Target, a Sel1 repeat family protein from Plectus sambesii: MYGMGKGVPQSDEEAVKWSRKAAEQGYAEAQFIMGMMYQEGKGVPQSDEEAVKWYKKAAGQGLAEAQANLGVMYQNGQGVPRSDEEAVKWYKKAAGQGLAEAQAYLALINMEKPGDQ

Starting nanobody, numbered sequentially along its chain: EVQLVESGGGLVQPGGSLRLSCAASGRISSDYYIGWFRQAPGQEREFVALIKLKTGKTDYSDSAKGRFTISRDNAKNTVYLQMNSLKPEDTGVYFCAAIDTIFRPNDYWGQGTQVTVSS

Co-folded model of the target and the binder:
Amino acid sequence: MYGMGKGVPQSDEEAVKWSRKAAEQGYAEAQFIMGMMYQEGKGVPQSDEEAVKWYKKAAGQGLAEAQANLGVMYQNGQGVPRSDEEAVKWYKKAAGQGLAEAQAYLALINMEKPGDQ
Amino acid sequence: EVQLVESGGGLVQPGGSLRLSCAASGRISSDYYIGWFRQAPGQEREFVALIKLKTGKTDYSDSAKGRFTISRDNAKNTVYLQMNSLKPEDTGVYFCAAIDTIFRPNDYWGQGTQVTVSS
Repeated sequence: MYGMGKGVPQSDEEAVKWSRKAAEQGYAEAQFIMGMMYQEGKGVPQSDEEAVKWYKKAAGQGLAEAQANLGVMYQNGQGVPRSDEEAVKWYKKAAGQGLAEAQAYLALINMEKPGDQ
Repeated sequence: EVQLVESGGGLVQPGGSLRLSCAASGRISSDYYIGWFRQAPGQEREFVALIKLKTGKTDYSDSAKGRFTISRDNAKNTVYLQMNSLKPEDTGVYFCAAIDTIFRPNDYWGQGTQVTVSS
């Protein structure tokens, strides 16, 4: 995995540089890392819009963690117009791959629906 | 920063009951949810129950509905899972997690507590 932050001390800017190269080459985990770095403003200026662009690439390649994070972005209207329908769609994809956090996010959305118990 | 510690697991006969506790050792915003999850040997972790700390509203997986009850004691900073009518299929390590709805992909997880329902 480019980005070298795991197990080797690096500046956030160096981690972004390496992760971006891998992400531009289509590696889904690097695309997910780019999404997180933009969402947190680590090594790049913070941007929910940029985070969503990268999450969409990784999620489109089937990475469950990116699908869950993209769902969160839709649920909160971060970088995209708020949409529980889109959030549920992405959470279902991640949960279908066995990601337990996505199952909890689906339950959470059901709890926030009007008229639900 | 939050640390979660589960307790209350053990060995129980089918049909029996257990009450699990999830104690938090730091400040948890009332906007957080606490969830219970479980993992049987060789299987993926699965969702069991969820509670919103602010309102007490709950939701359950299909396998838990009607048998398990999640509840909170805000004064003790603790969430409980009451498990009734236990089946061998409920055997596994039970984890609690603090879930933030704002964005973070890494929720806080406890170490787990073993529940064994002997047939």

All structures and binding effects described here were predicted by computation, and none was measured.

## Candidate 1

Thr58Ser in CDR2 came with Arg104Pro, Pro105Ser and Asn106Arg in CDR3. On the target, Thr58 had grazed Met111, Arg104 had brushed Tyr105, and Pro105 had just reached Met36 and Asn69, while Asn106 had no lasting partner. As I read the prediction, the set was a gain for binding, and it became the running best.

Pro104 packed against target Asn69, Val72 and Tyr105. Target Glu40 gained a hydrogen bond from Ser105 and a salt bridge from Arg106, while Ser58 stayed peripheral. Target Tyr105 traded its hydrogen bond with binder Asp107 for one with the backbone of Asp100. The relocated proline may have reshaped the loop, but no single substitution could be credited.

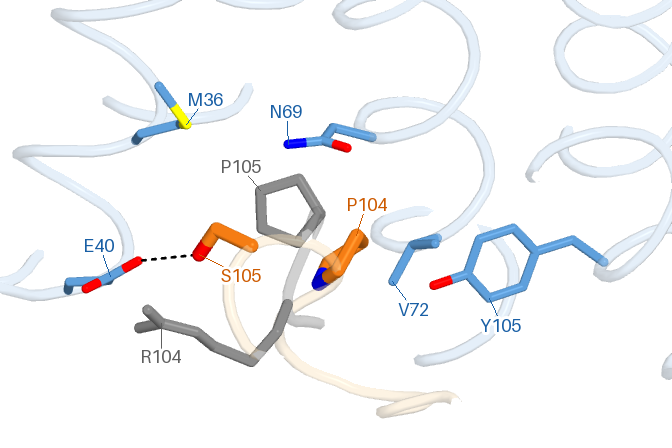
Arg104Pro and Pro105Ser near target Glu40, Asn69 and Tyr105, with old side chains gray, new ones orange and target residues blue. Only one of the repeated predictions is pictured each time, with dashes for its possible hydrogen bonds; the discussion ignores those that don't recur across predictions.

## Candidate 2

Tyr33Gln was paired with Ile99Ser. Tyr33 in CDR1 had rested on target Leu108 and Met111 and hydrogen-bonded to Glu112, and Ile99 in CDR3 had leaned on target Tyr105. For this binder, the pair was predicted to hinder binding severely. The model could not place the nanobody reliably, so lost hydrophobic packing was only a plausible explanation.

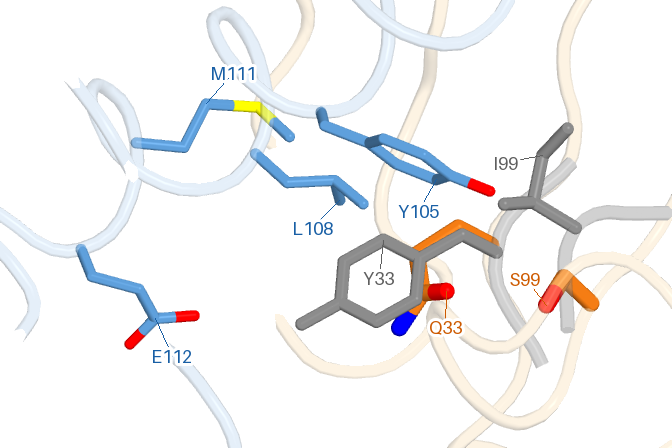
Tyr33Gln and Ile99Ser with target Tyr105, Leu108, Met111 and Glu112.

## Candidate 3

Thr101Arg changed a CDR3 residue whose backbone hydrogen-bonded to target Asn76. For this variant, modelled binding deteriorated. Arg101 bonded to target Asn76 and formed a salt bridge with Glu112, but the Asp100 backbone let go of target Tyr105, perhaps outweighing the new charge pair.

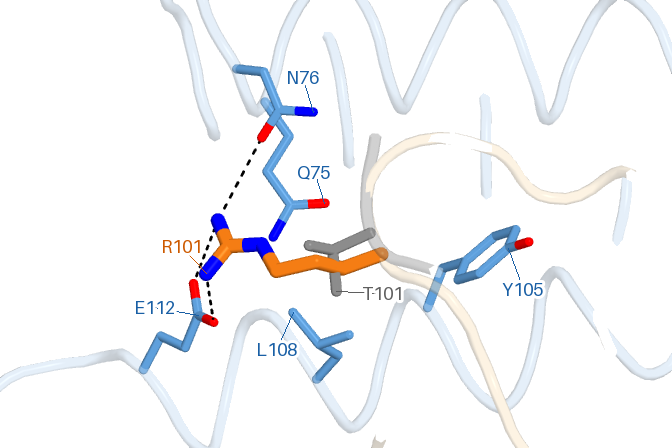
Thr101Arg with target Asn76, Tyr105 and Glu112.

## Candidate 4

Thr101Leu replaced the same threonine beside target Asn76. What it did, basically, was reduce predicted binding. Leu101 kept the backbone bond and reached target Leu108, but binder Asp100 and Pro104 both lost their hold on target Tyr105, which was the likely cost.

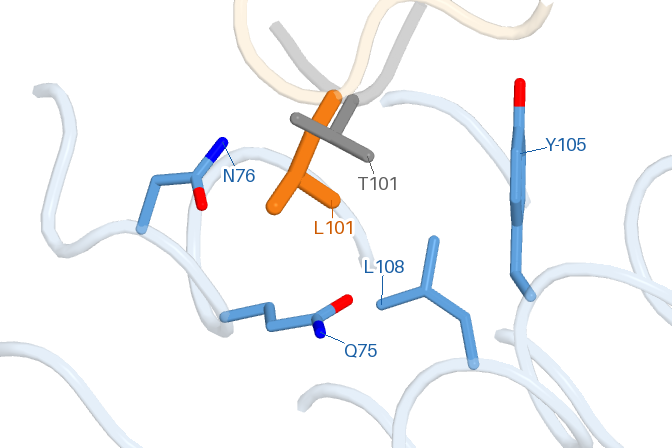
Thr101Leu with target Asn76, Tyr105 and Leu108.

## Candidate 5

Lys52Arg altered a CDR2 residue salt-bridged to target Glu112. The takeaway was that computed binding held steady, and the substitution was not kept. Arg52 preserved the bridge and added packing against that glutamate, so either positive side chain seemed to serve.

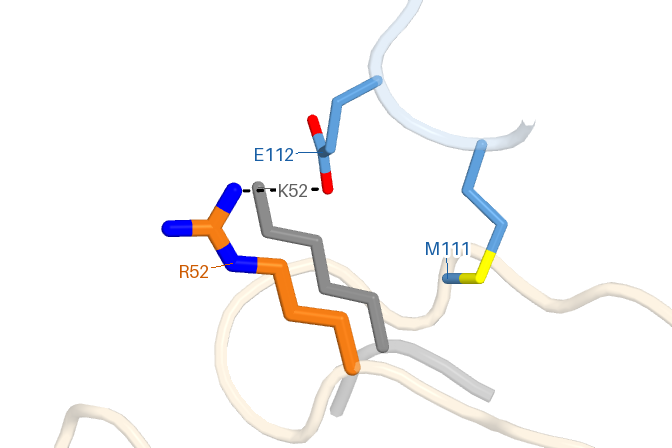
Lys52Arg with target Met111 and Glu112.

## Candidate 6

Phe103Tyr added a hydroxyl to a CDR3 ring lying against target Gln39 and Glu40. Against the running best, the predicted outcome was a wash, and Phe103 stayed. Tyrosine packed on the same residues, apparently gaining nothing from its hydroxyl, while Ser105 lost its bond to target Glu40.

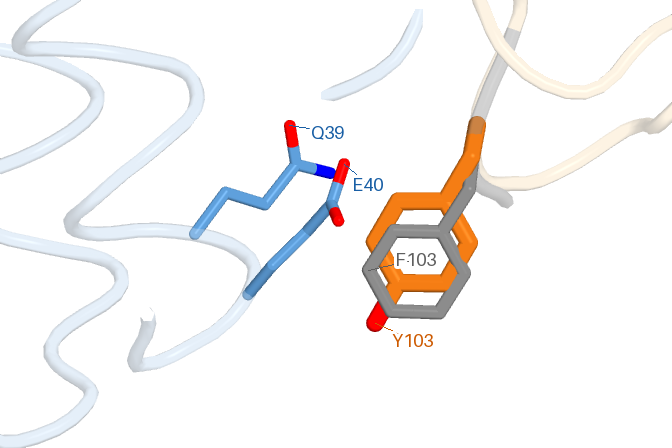
Phe103Tyr with target Gln39 and Glu40.

## Candidate 7

Thr101Arg returned alongside Asp107Asn in CDR3. Thr101 had a backbone bond to target Asn76, and Asp107 only skimmed target Glu101 and Tyr105. The way I saw it, the pair was a predicted gain for binding, and both were carried forward.

Arg101 held target Asn76 through backbone and side chain, packed on Leu108 and Glu112, and took over the Glu112 salt bridge from binder Lys52. The backbone of framework Phe47 bonded to target Gln103. Since Thr101Arg alone had fared worse, Asp107Asn made the difference in this pairing, possibly by removing a negative charge near target Glu101.

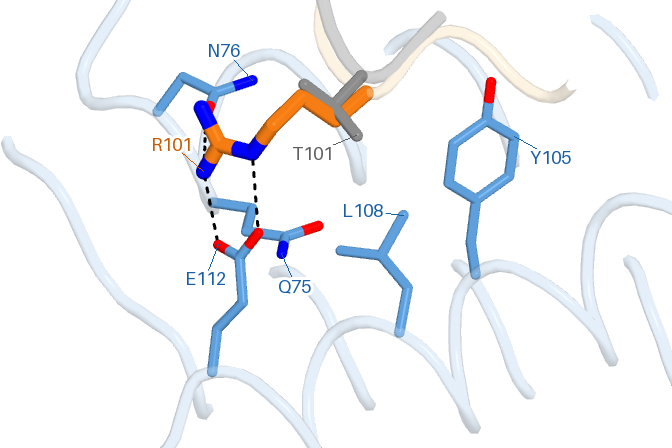
Thr101Arg with target Asn76, Leu108 and Glu112.

## Candidate 8

Asp100Leu replaced the CDR3 residue whose backbone bonded to target Tyr105. For this binder, it greatly hindered modelled binding. Leu100 found no stable partner, and packing disappeared between Pro104 and target Tyr105, Phe103 and target Gln39, and Tyr33 and target Glu112. A bulky nonpolar side chain probably disturbed the loop's shape.

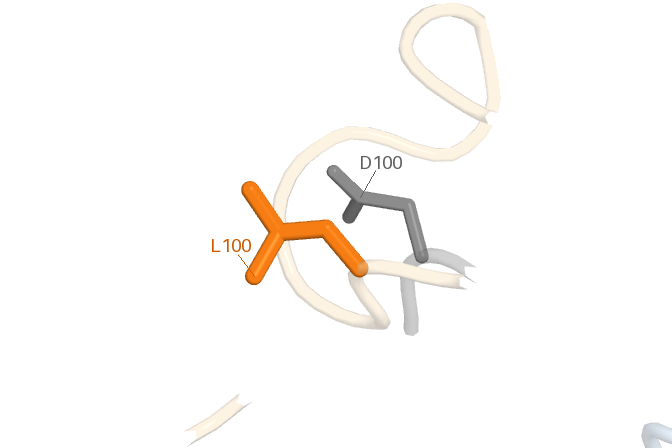
Asp100Leu, with no target residue near enough to draw.

## Candidate 9

Leu50Ala shortened a CDR2 side chain nestled against target Ala107, Leu108 and Met111. For this variant, binding was expected to deteriorate. Ala50 scarcely reached that patch and Arg101 came off target Leu108, although Lys52 regained its salt bridge. Alanine was probably too small to cover the hydrophobic surface.

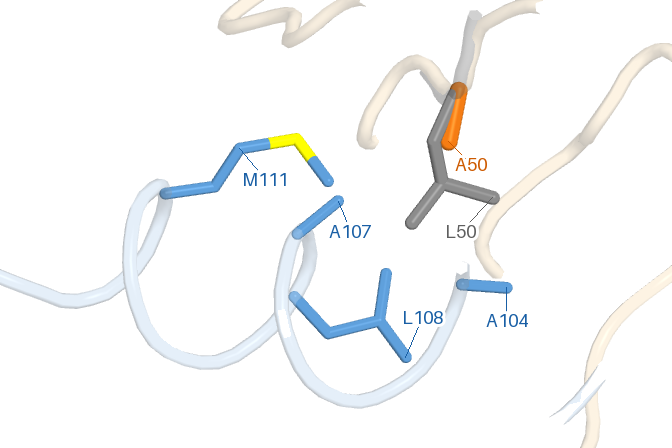
Leu50Ala with target Ala104, Ala107, Leu108 and Met111.

## Candidate 10

Leu50Ile was combined with Pro104Trp. Leu50 had covered target Ala107, Leu108 and Met111, and Pro104 had sat on target Asn69, Val72 and Tyr105. In essence, the pair reduced predicted binding.

Ile50 packed on target Ala104 and Leu108 instead. Trp104 reached target Phe32 and Glu65 but left Val72, and binder Arg106 lost its salt bridge. Either change of shape could have spoiled the fit.

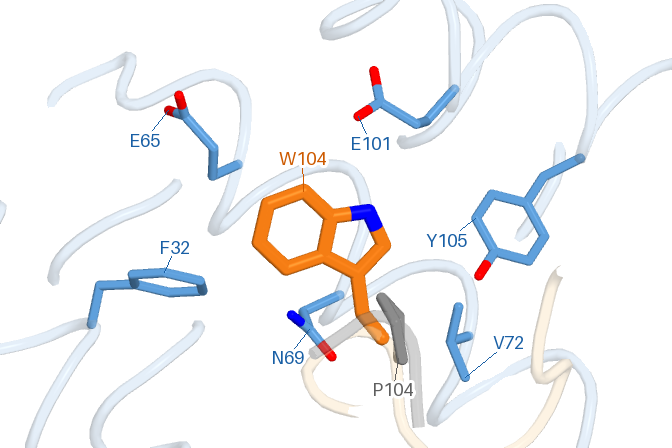
Pro104Trp with target Phe32, Glu65, Asn69, Val72 and Tyr105.

## Candidate 11

Phe103Asn swapped the ring resting on target Gln39 and Glu40 for a small amide. The takeaway was that computed binding improved, giving a new running best. Asn103 hydrogen-bonded to target Glu40, although bonds from Ser105 to that glutamate and from the Ile102 backbone to target Gln39 lapsed. A compact hydrogen-bond donor seemed to suit this polar patch better than either aromatic ring.

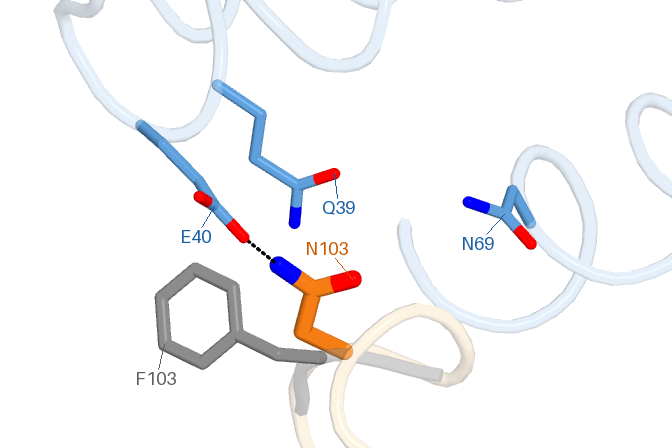
Phe103Asn with target Gln39, Glu40 and Asn69.

## Candidate 12

Leu50Ala, Lys52Arg, Asn103Ser and Pro104His were made together. In the running best, Leu50 covered the hydrophobic patch around target Leu108, Lys52 paired with target Asp116, Asn103 bonded to target Glu40, and Pro104 met target Asn69, Val72 and Tyr105. By comparison, the predicted binding outcome was a large loss.

Ala50 and Ser103 made only glancing contacts, and Arg52 paired with target Glu112. His104 packed on target Val72 and Tyr105, its backbone replacing that of Asp100 as the tyrosine's partner. Leu50Ala, already unfavorable alone, probably contributed, but the effects could not be separated.

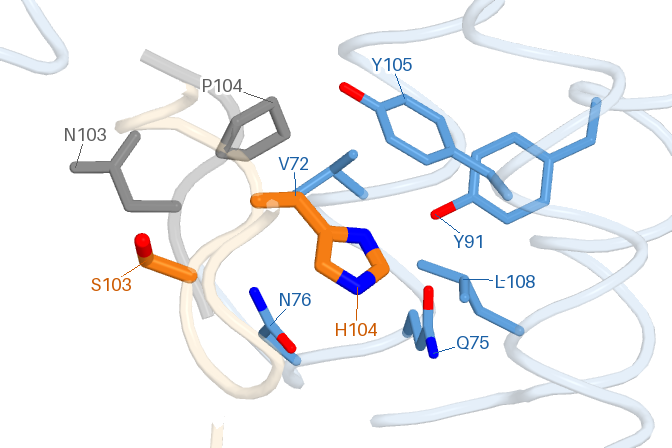
Pro104His and Asn103Ser near target Val72, Asn76 and Tyr105, with the old binder laid onto the new pose.

## Candidate 13

This candidate carried Tyr33Trp, Ile99Val, Ile102Thr and Asn107Arg. Tyr33 had engaged target Leu108, Met111 and Glu112, and Ile99 target Tyr105. Ile102 had lain loosely near target Gln39, Val72, Asn76 and Gln78, while Asn107 had bonded to target Glu101 and Tyr105. To my eye, the prediction showed a heavy loss for binding.

Trp33 shifted to target Ala104, Tyr105 and Leu108, and Val99 hardly reached that tyrosine, which also lost its bond to Asp100. New bonds from the Thr102 backbone to target Gln78 and from Arg107 to target Asn69 apparently could not compensate.

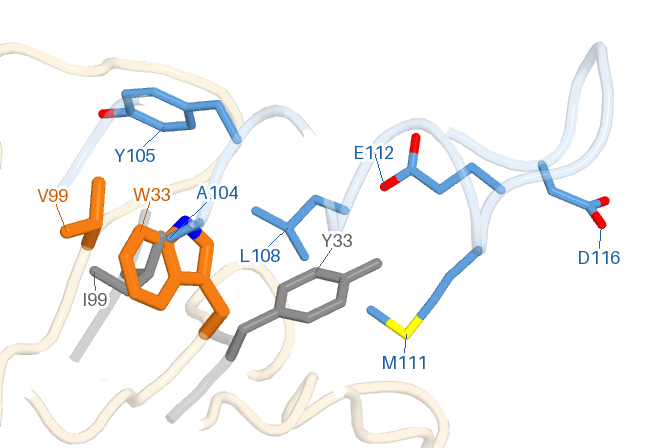
Tyr33Trp and Ile99Val with target Tyr105, Leu108, Met111 and Glu112.

## Candidate 14

Asp100Ser revisited the residue whose backbone bonded to target Tyr105. For this binder, it helped predicted binding and joined the running best. Ser100 kept that bond, while Arg101 lost its side-chain bond to target Asn76 and its packing on Leu108, so the contacts did not explain the gain. Unlike leucine, small polar serine may have removed the charge without distorting the loop.

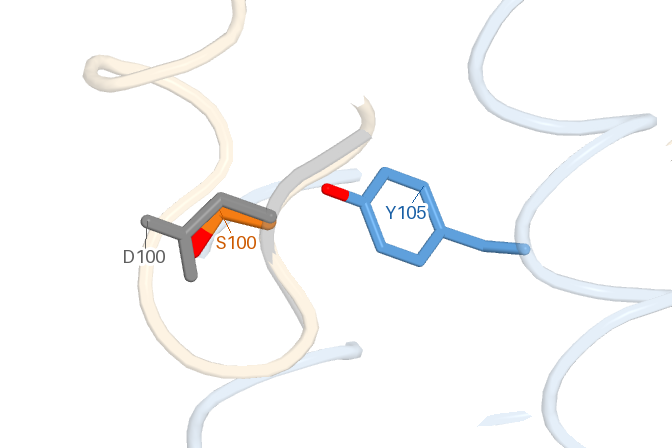
Asp100Ser with target Tyr105.

## Candidate 15

Ile99Arg put a charge where isoleucine had packed on target Tyr105. For this variant, modelled binding deteriorated sharply. Arg99 still touched the tyrosine, but the Ser100 backbone bond broke, and binder Tyr33 and Asp59 came away from target Met111. The long charged side chain probably unsettled the surrounding interface.

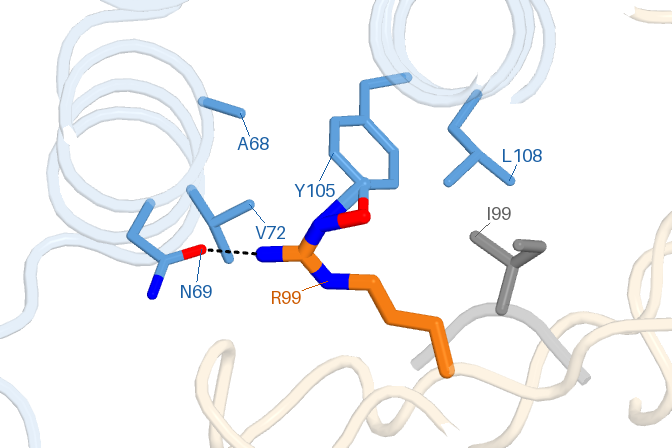
Ile99Arg with target Val72, Tyr105 and Leu108.

## Candidate 16

Arg101Lys changed a residue with a backbone bond to target Asn76 and a salt bridge to Glu112. What it did, basically, was leave predicted binding as it was, so Arg101 remained. Lys101 kept both interactions and packed on target Leu108, suggesting that either long positive side chain fitted.

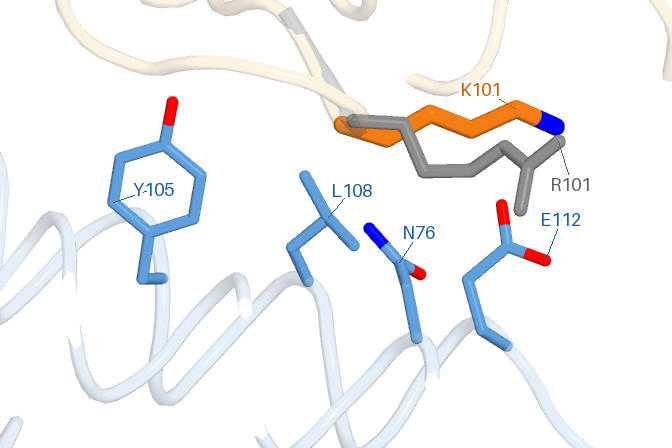
Arg101Lys with target Asn76, Leu108 and Glu112.

## Candidate 17

Leu50Thr, Ile99Phe, Asn103Phe and Pro104Leu came as a set. Leu50 had covered the patch around target Leu108, Ile99 and Pro104 had both pressed on target Tyr105, and Asn103 had bonded to target Glu40. The takeaway was a steep decline in computed binding.

Thr50 made only faint contact, Phe103 had no consistent partner, and Leu104 retained only target Val72. Phe99 packed on target Ala104 and Tyr105, but the Ser100 backbone bond was gone. Several losses probably added up.

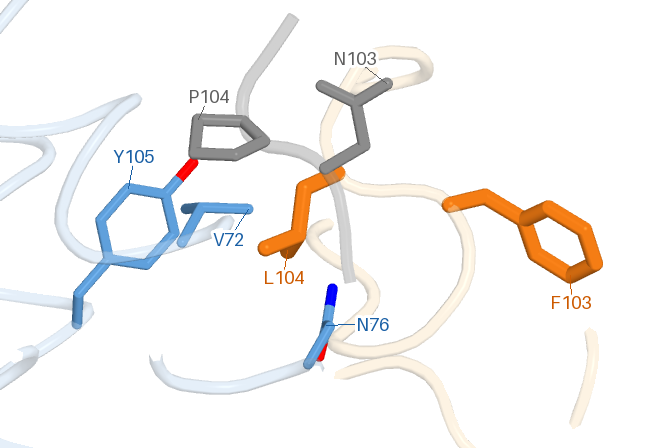
Pro104Leu and Asn103Phe near target Val72, Asn76 and Tyr105, with the old binder laid onto the new pose.

## Candidate 18

Arg106Asn restored the starting residue where arginine formed a salt bridge with target Glu40. Relative to the running best, the predicted outcome was a wash, and Arg106 stayed. Asn106 only brushed the glutamate, and Asn103 lost its bond to it. The contacts did not explain this tolerance, though exposed polar interactions often contribute little.

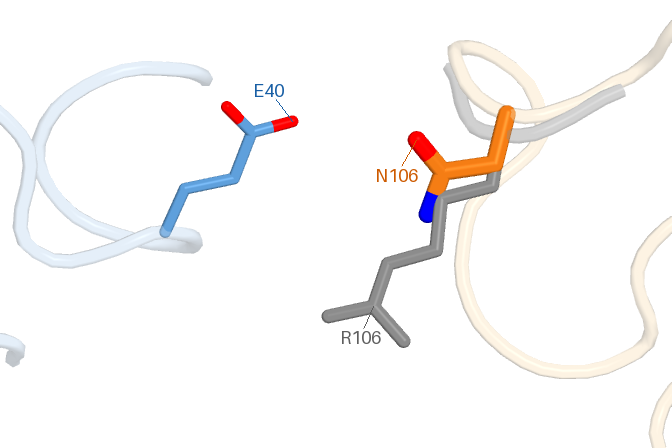
Arg106Asn with target Glu40.

## Candidate 19

Arg106His replaced the same partner of target Glu40. As I saw it, this was a non-event for predicted binding, and it was not adopted. His106 packed against the glutamate and hydrogen-bonded to it, again suggesting that the salt bridge was dispensable.

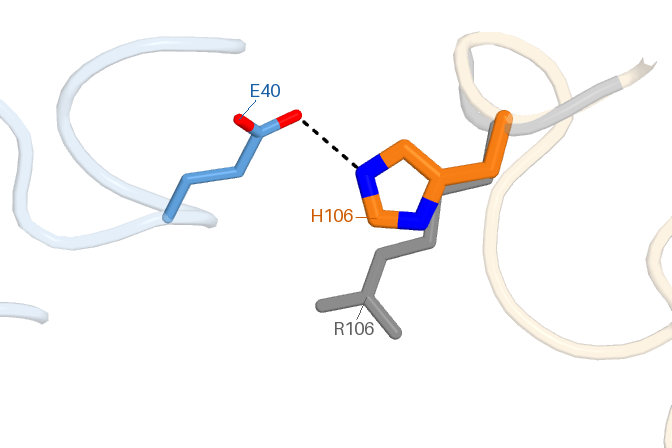
Arg106His with target Glu40.

## The overall best

Candidate 14 was the overall best, with a confidently modelled interface and far better predicted binding than the start. It carried Thr58Ser, Asp100Ser, Thr101Arg, Phe103Asn, Arg104Pro, Pro105Ser, Asn106Arg and Asp107Asn.

Final sequence: EVQLVESGGGLVQPGGSLRLSCAASGRISSDYYIGWFRQAPGQEREFVALIKLKTGKSDYSDSAKGRFTISRDNAKNTVYLQMNSLKPEDTGVYFCAAISRINPSRNYWGQGTQVTVSS

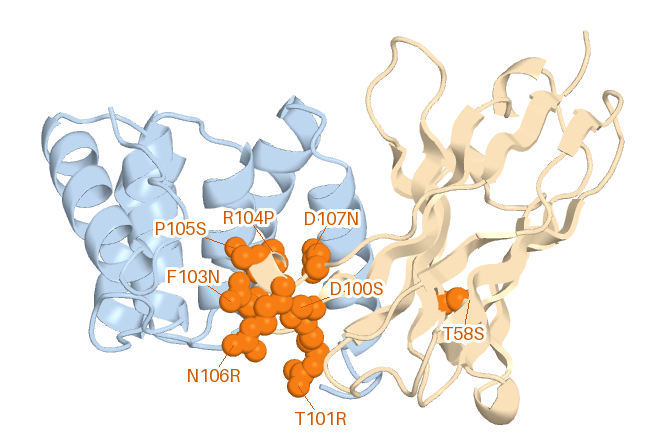
The final complex, with the target pale blue, the binder pale orange and side chains that differ from the start as orange spheres.

## What the predictions favored

The predictions favored hydrophobic cover for the target helix bearing Ala104, Ala107, Leu108 and Met111, supplied by binder Tyr33 and Leu50 alongside the unvaried Phe37 and Phe47. Around target Tyr105, they favored binder Ile99, Pro104 and a small polar residue at 100, preferably serine. Every candidate that lost the backbone bond from position 100 to that tyrosine fared worse.

At the polar edges, the preferred binder had arginine or lysine at 101 facing target Glu112, accompanied by neutral Asn107, and asparagine at 103 facing target Glu40. Binder position 106 tolerated asparagine or histidine, and 52 tolerated arginine. The binder changes to avoid were shrinking Leu50, putting arginine at 99 or leucine at 100, and adding contacts at the expense of the hold on target Tyr105.